Tuning a two-helix minibinder against an AbiEii toxin

The binder covers a surface of mixed character on the nucleotidyltransferase AbiEii toxin of Rhodococcus opacus. On one side is a largely hydrophobic helix near the end of the target chain, and beside it are a glycine-rich turn, a charged loop and two strands. The binder is a 66-residue pair of helices. Every structure and outcome here is computed, with no affinity measurements behind it.

Target: MNLDERDRVADLFGVAPEQVERDHLISLLLGYLSEHFADRLHFIGGTALARTHLPNGRLSEDIDLIALDPRRSTLAADLDRVLPRAVQRAYGRLEWAPPLSAGSSVDAATLHTTSGLSVKIHFLASTDRTLWPTEPRTLIQRYSDAPTKPGSTIVPTVPWLARLIFA

Starting binder: SEEEELEELLRELKQVIQYLEERLRRLKRRGGSSERIKFVEKFLREYKKFYEYVKRELEEERRRRQ

Here is the predicted structure of the unmutated complex.
């Protein structure tokens, strides 16, 4: 992460630089997920809303996803394998405790860095309600090493963001 | 317009919050698991924070127009 960018974001939000590091790690993960998994999952929750609708709203603290695959376990296993590698250049070796594949759809997985930084990821199973309205959005990024592809982030429309949680 | 977009987002967030509040009431009444209740409470808290943020943005936009 560029240290000048970290310090500017910390000043903008009035927080310690360490809180910006979690936001940056999440930004890298979201960029990877948006680029490589757009057809297999949807983004939901507060981070999805902040990164598609509210550019100066707040720093990200966790990631909330819905699996589109018929079996959540298949996608969970794939994500367990690829997400640590996707950010390894920036954050070194990462470890799951627990991984996405070990829990139920409402249990958080947690990805840890060696420096003690962690990100919670909730990963919901799909339901018969996967035909909800969606829209493509451009992921709002604030770090130069977290690129985005226009229209690659698929989110439910705002009225549907909450309904999917209770499927 | 910026004002109209913010107003529409507030209406949508209010609908989401009302929906989550009703679902939370049903879970508590039916004896839903504590983990499921905490999960719903997390999202409810997050959307309420965004509602307040958008409300402030709308007030500032209206003030700029005098």
């Amino acid at each position: 992460m560029n240290l000048d960018e970290r310090d500017r974001v910390a000043d903008l939000f009035g927080v310690a630089p360490e809180q910006v590091e979690r936001d940056h790690l999440i930004s890298l993960l979201l960029g990877y997920l948006s680029e490589h998994f757009a057809d297999r999952l949807h983004f939901i929750g507060g981070t999805a809303l902040a990164r598609t609708h509210l550019p100066n709203g707040r720093l990200s603290e966790d990631i909330d996803l819905i699996a589109l695959d018929p079996r959540r376990s298949t996608l969970a296993a794939d994500l367990d394998r690829v997400l640590p590698r996707a950010v390894q250049r920036a954050y070194g070796r990462l470890e799951w405790a627990p991984p996405l594949s070990a829990g139920s759809s409402v249990d958080a997985a947690t990805l840890h860095t060696t420096s003690g930084l962690s990100v919670k990821i909730h990963f919901l199973a799909s339901t018969d309600r996967t035909l909800w309205p969606t829209e493509p959005r451009t992921l709002i990024q604030r770090y130069s090493d977290a690129p985005t592809k226009p229209g690659s982030t698929i989110v439910p429309t705002v009225p549907w963001l909450a309904r999917l949680i209770f499927a | 317009s910026e004002e109209e977009e913010l107003e529409e987002l507030l209406r949508e967030l209010k609908q989401v919050i009302q929906y989550l509040e009703e679902r939370l009431r049903r879970l508590k009444r039916r004896g839903g698991s504590s983990e499921r209740i905490k999960f719903v409470e997390k999202f409810l808290r997050e959307y309420k924070k965004f509602y307040e943020y958008v409300k402030r943005e709308l007030e500032e936009e209206r003030r700029r127009r005098q």

Substitutions are always in the binder, and each design is compared with the template, meaning the best design so far.

The first design, L27→A, is predicted to bind about as well as the starting template. Neither side chain holds a steady contact with the target from this spot on the first helix, so the template stays.

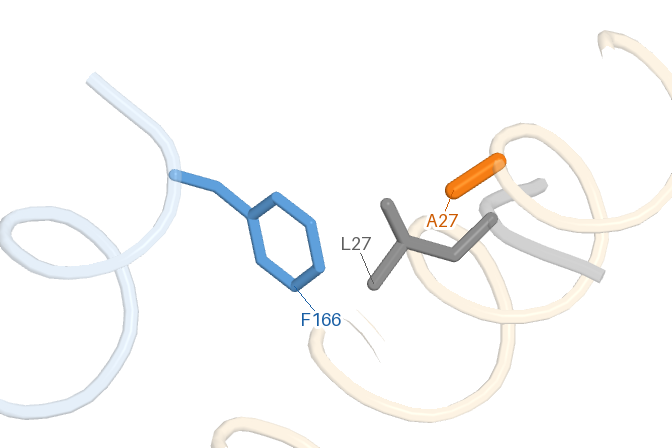
L27→A near target F166, with the old side chain gray, the new one orange and target residues blue. Only one of the repeated predictions is pictured each time, with dashes for its possible hydrogen bonds; some don't hold up in repeat predictions, and the text doesn't count them.

With F43→I, predicted affinity is maintained. F43, on the second helix, rests against target I44, G45, D64 and I165. The isoleucine version cannot be placed reliably, which leaves the tie unexplained, and it is not kept.

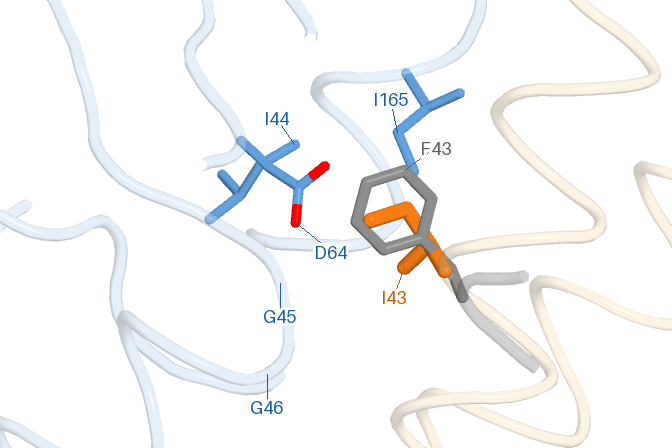
F43→I with target I44, G45, D64 and I165.

Q15→E with F50→N is predicted to be strongly favorable. Position 15 goes from grazing target P159 to no steady contact. F50 lay across target G46, L49, A50, L54 and R58, while asparagine keeps the leucines and hydrogen bonds to the G46 backbone. A small polar group may suit that backbone better than a ring, though the two effects cannot be separated. This becomes the template.

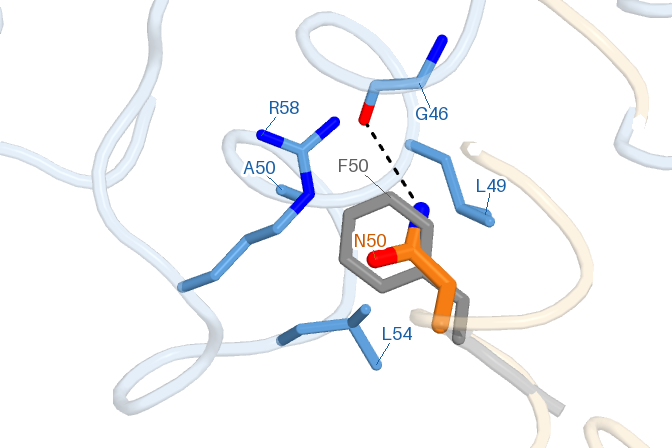
F50→N with target G46, L49, A50, L54 and R58.

Against the new template, R23→Y with F43→Y comes out worse in the prediction. Position 23 leans on target F166 either way. Y43 gains backbone hydrogen bonds to target G45 and L161 but leaves D64. The contacts give no clear cause for the decline, and both substitutions are dropped.

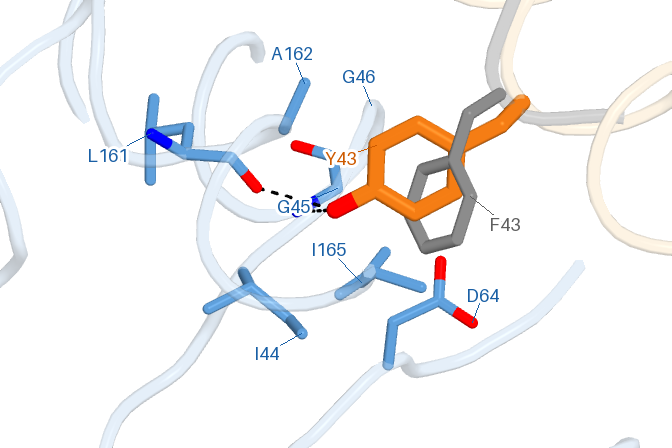
F43→Y with target G45, D64, L161 and I165.

With R23→G and E46→Q, predicted affinity improves. Glycine gives up most of the contact with target F166. Binder E46 sat close to the like charges of target D62 and D64, whereas glutamine hydrogen bonds to D62 and keeps the bond to the target's G46 backbone. Relief of repulsion is a plausible reason, although it is not tested alone. Both are carried forward.

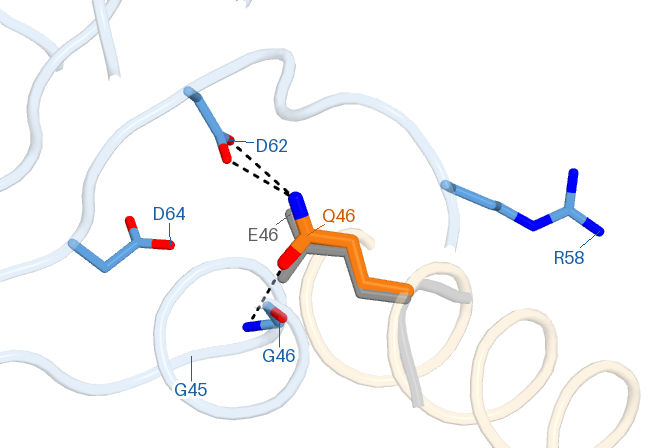
E46→Q with target G46, D62 and D64.

L9→V with Y47→S is predicted to be strongly unfavorable. L9 touches target H53 and V158, and binder Y47 covers target G45, G46, L49 and A162 while hydrogen bonding to the G45 backbone. The variant has no dependable pose. Shrinking both side chains probably costs too much packing, so the template stands.

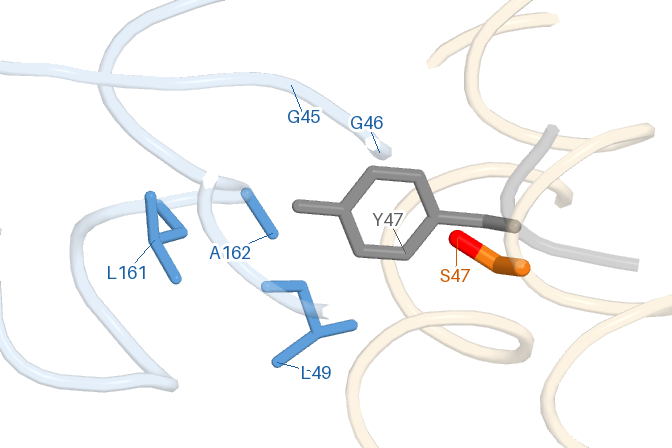
Y47→S with target G45, G46, L49 and A162.

F43→N is predicted to bind better than the template. The ring's broad packing gives way to hydrogen bonds with target D64 and the target's G46 backbone, and contact with I165 survives. Binder Q46 loses its own bond to that backbone. Given the earlier isoleucine and tyrosine, the site seems to favor a short amide that can reach both polar partners. This is the new template.

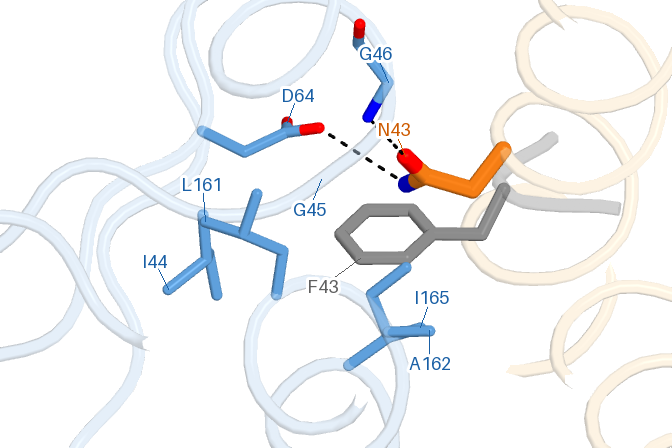
F43→N with target G46, D64 and I165.

With E5→Y, predicted affinity is unchanged. The glutamate has no steady partner, and tyrosine only brushes target H53 and R137, apparently too lightly to matter. It is not adopted.

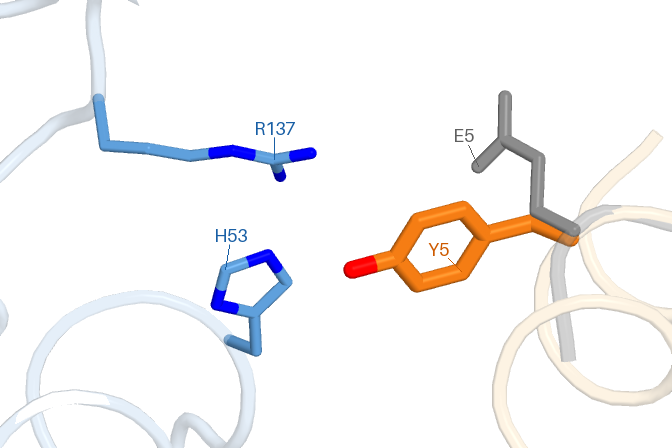
E5→Y with target H53 and R137.

F39→M with Y53→H is predicted to be highly unfavorable. F39 sits against target D64, H122, L124 and I165, while binder Y53 lies along the target's L54, N56 and G57 and hydrogen bonds to the N56 backbone. The variant cannot be placed with confidence, and this pair alone cannot show which substitution is responsible. The template stays.

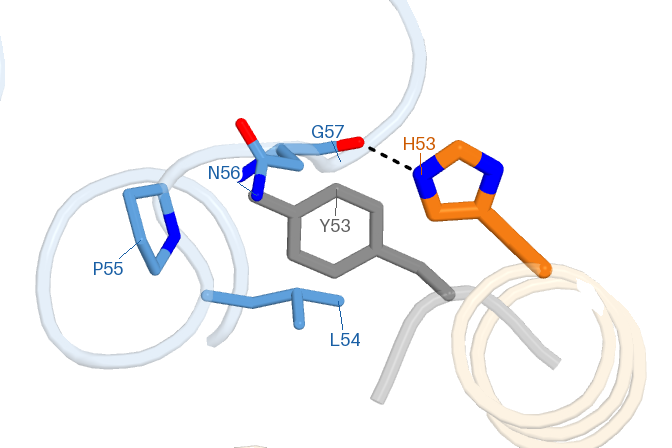
Y53→H with target L54, N56 and G57.

Relative to the template, E12→A is predicted to bind far worse. Alanine still touches target V158, as glutamate did, yet on the other helix N43 loses its hydrogen bonds to target G46 and D64. The binder may be seated differently, but the local contacts do not explain why. E12 is retained.

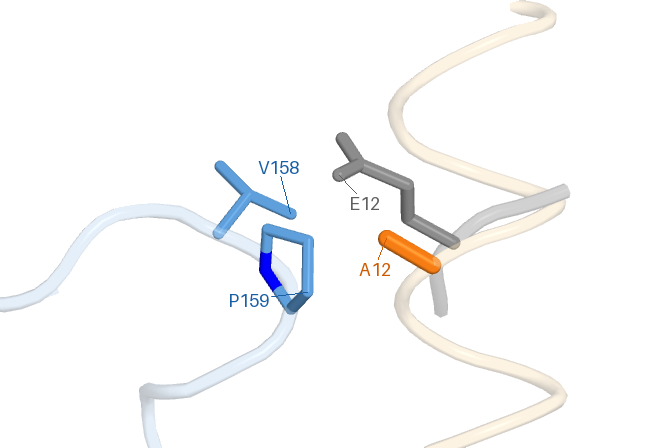
E12→A with target V158 and P159.

With L24→I and F39→H, predicted affinity worsens. Position 24 only skims target F166 in either form. H39 hydrogen bonds to target D64 and stays on H122 and L124, but no longer meets I165. A polar ring may be a poor trade for that hydrophobic contact, though it is not isolated here. Neither is kept.

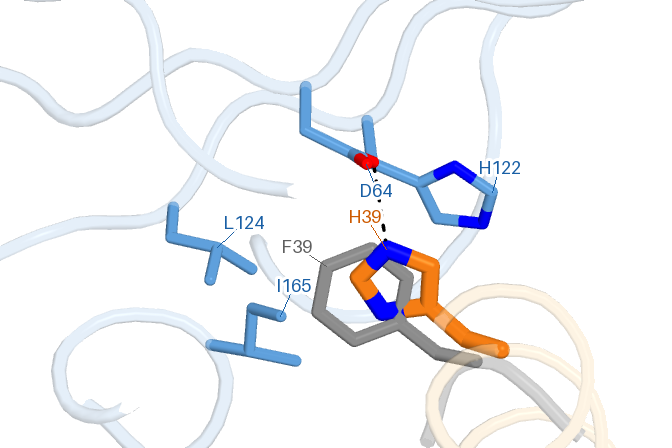
F39→H with target D64, H122, L124 and I165.

R36→E with Q46→G is strongly unfavorable in the prediction. R36 hydrogen bonds to the backbone of target I165 and A167, which glutamate cannot do, although it still touches V106. Glycine at binder position 46 abandons target G46, R58 and D62, and N43 loses its hydrogen bonds too. Either loss could account for the result, and the template stands.

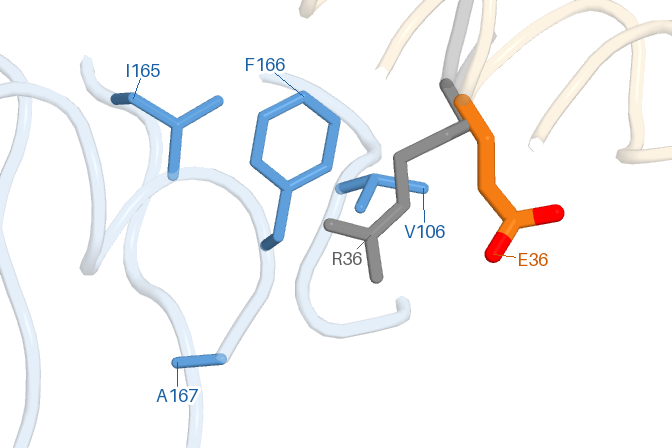
R36→E with target V106, I165 and A167.

Y19→M with V40→I is predicted to be equivalent to the template. Methionine keeps tyrosine's contacts with target R163 and F166 and adds A162, while position 40 remains on F166. This face seems to accept different hydrophobic shapes, but the pair is not carried forward.

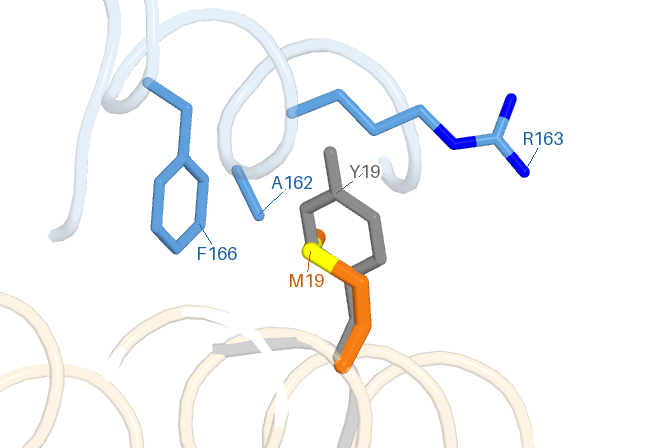
Y19→M with target A162, R163 and F166.

With Y53→H alone, predicted affinity holds. Histidine lies along the same target residues, L54, N56 and G57, without the backbone hydrogen bond, which therefore looks dispensable. This also points to F39→M as the likelier cause of the earlier paired loss. The template keeps Y53.

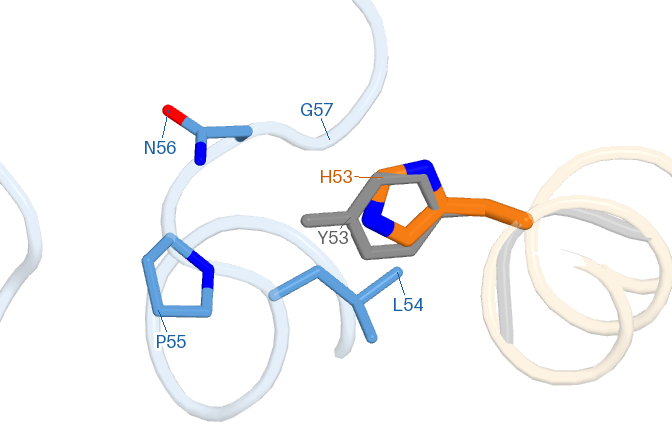
Y53→H with target L54, N56 and G57.

R36→M with Y53→D is predicted to be very unfavorable. No reliable pose emerges, but methionine cannot make arginine's hydrogen bonds to the backbone of target I165 and A167, and aspartate offers no ring to the target's L54 to G57 loop. Either could matter, and both are discarded.

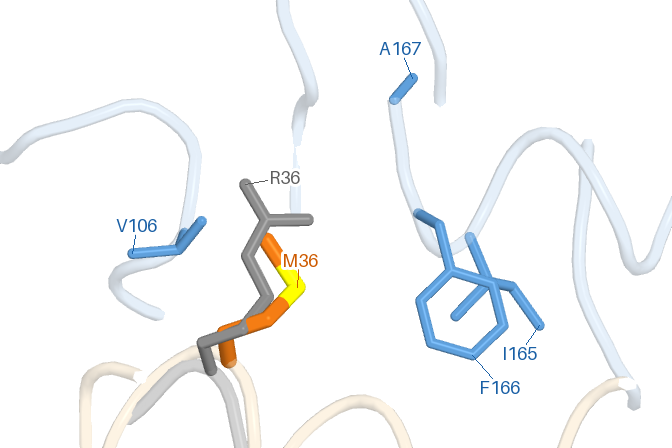
R36→M laid onto the template's pose, with target V106, I165 and A167.

Compared with the template, V16→A with Y53→H is predicted to bind about equally. Alanine only just reaches target A162, where valine was in firm contact, and histidine again follows the target loop. Position 16 appears to tolerate a smaller side chain. The template is unchanged.

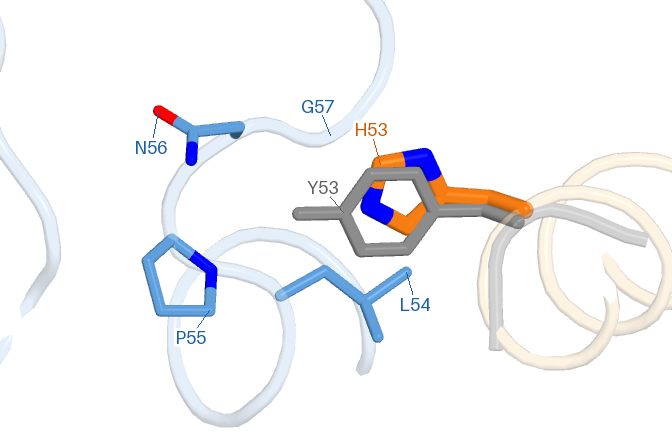
Y53→H with target L54, N56 and G57.

With E35→D, predicted affinity is maintained. Both acids sit near the like charge of target D107, so shortening the side chain presumably relieves nothing. E35 stays.

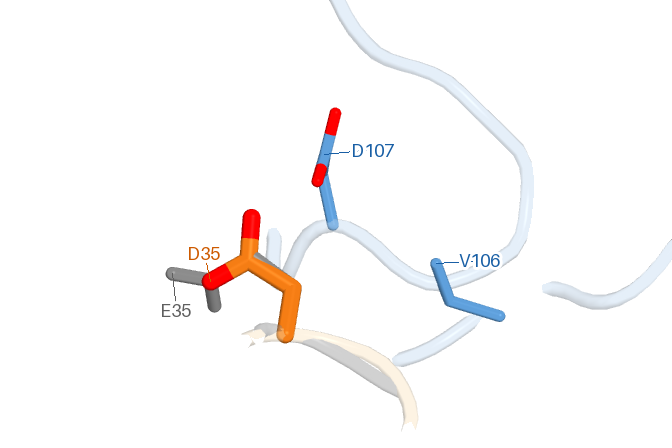
E35→D with target V106 and D107.

F39→Y with Y53→R is predicted to be strongly unfavorable. The first adds a hydroxyl to the ring lying against target H122, L124 and I165, and the second puts a flexible, charged side chain by the target's L54 to G57 loop. Without a trustworthy pose the cause is open, although every design that replaces F39 has fared worse. Neither is kept.

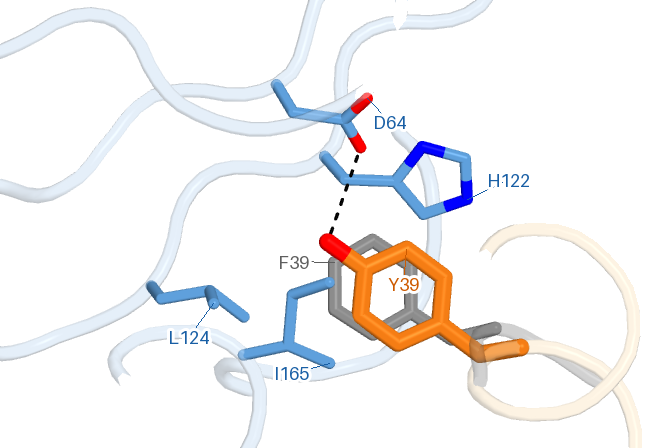
F39→Y with target D64, H122, L124 and I165.

Against the template, V16→W with Y53→F is predicted to bind far worse. Tryptophan leaves target A162 for L49 and V158, while binder E12 loses target V158 and binder Y19 loses R163 and F166. F53 keeps the loop packing and lacks only the hydrogen bond, much like the tolerated histidine. The likelier cause is therefore tryptophan's bulk displacing the first helix, and the template stands.

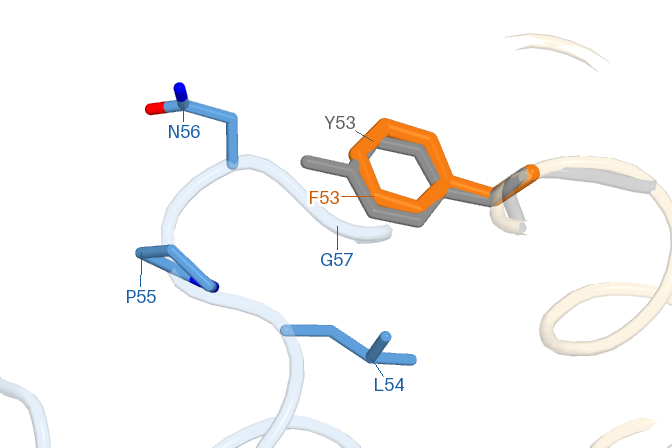
Y53→F with target L54, N56 and G57.

The best design overall carries Q15→E, R23→G, F43→N, E46→Q and F50→N. It is predicted to bind far better than the starting binder, with a confidently modelled interface.

Final binder: SEEEELEELLRELKEVIQYLEEGLRRLKRRGGSSERIKFVEKNLRQYKKNYEYVKRELEEERRRRQ

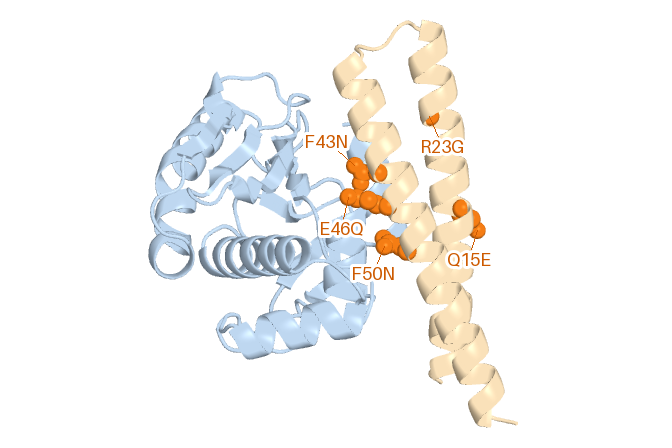
The final complex, with the target pale blue, the binder pale orange and side chains that differ from the start as orange spheres.

For this target, the predictions favor neutral amides at binder positions 43, 46 and 50, where they hydrogen bond to target G46, R58, D62 and D64, with binder K42 forming salt bridges to the aspartates. Only N43 is shown to help on its own. Around this polar center they favor keeping binder F39 against the target's strands, Y47 over its glycine turn, L9 on its H53, and R36 bonded to the backbone at its chain end, although that evidence comes from paired substitutions. Binder E12 also matters, for reasons that remain unclear.

The target's helix around A162 and F166 suits hydrophobic side chains at binder positions 16, 19, 20 and 40, with position 16 kept small, and position 53 accepts tyrosine or histidine. The predictions argue against an acid facing target D62 and D64, a bulky residue at binder position 16, and trimming the contacts at 12 or 47. The substitutions tried at binder positions 5, 27 and 35 make little predicted difference.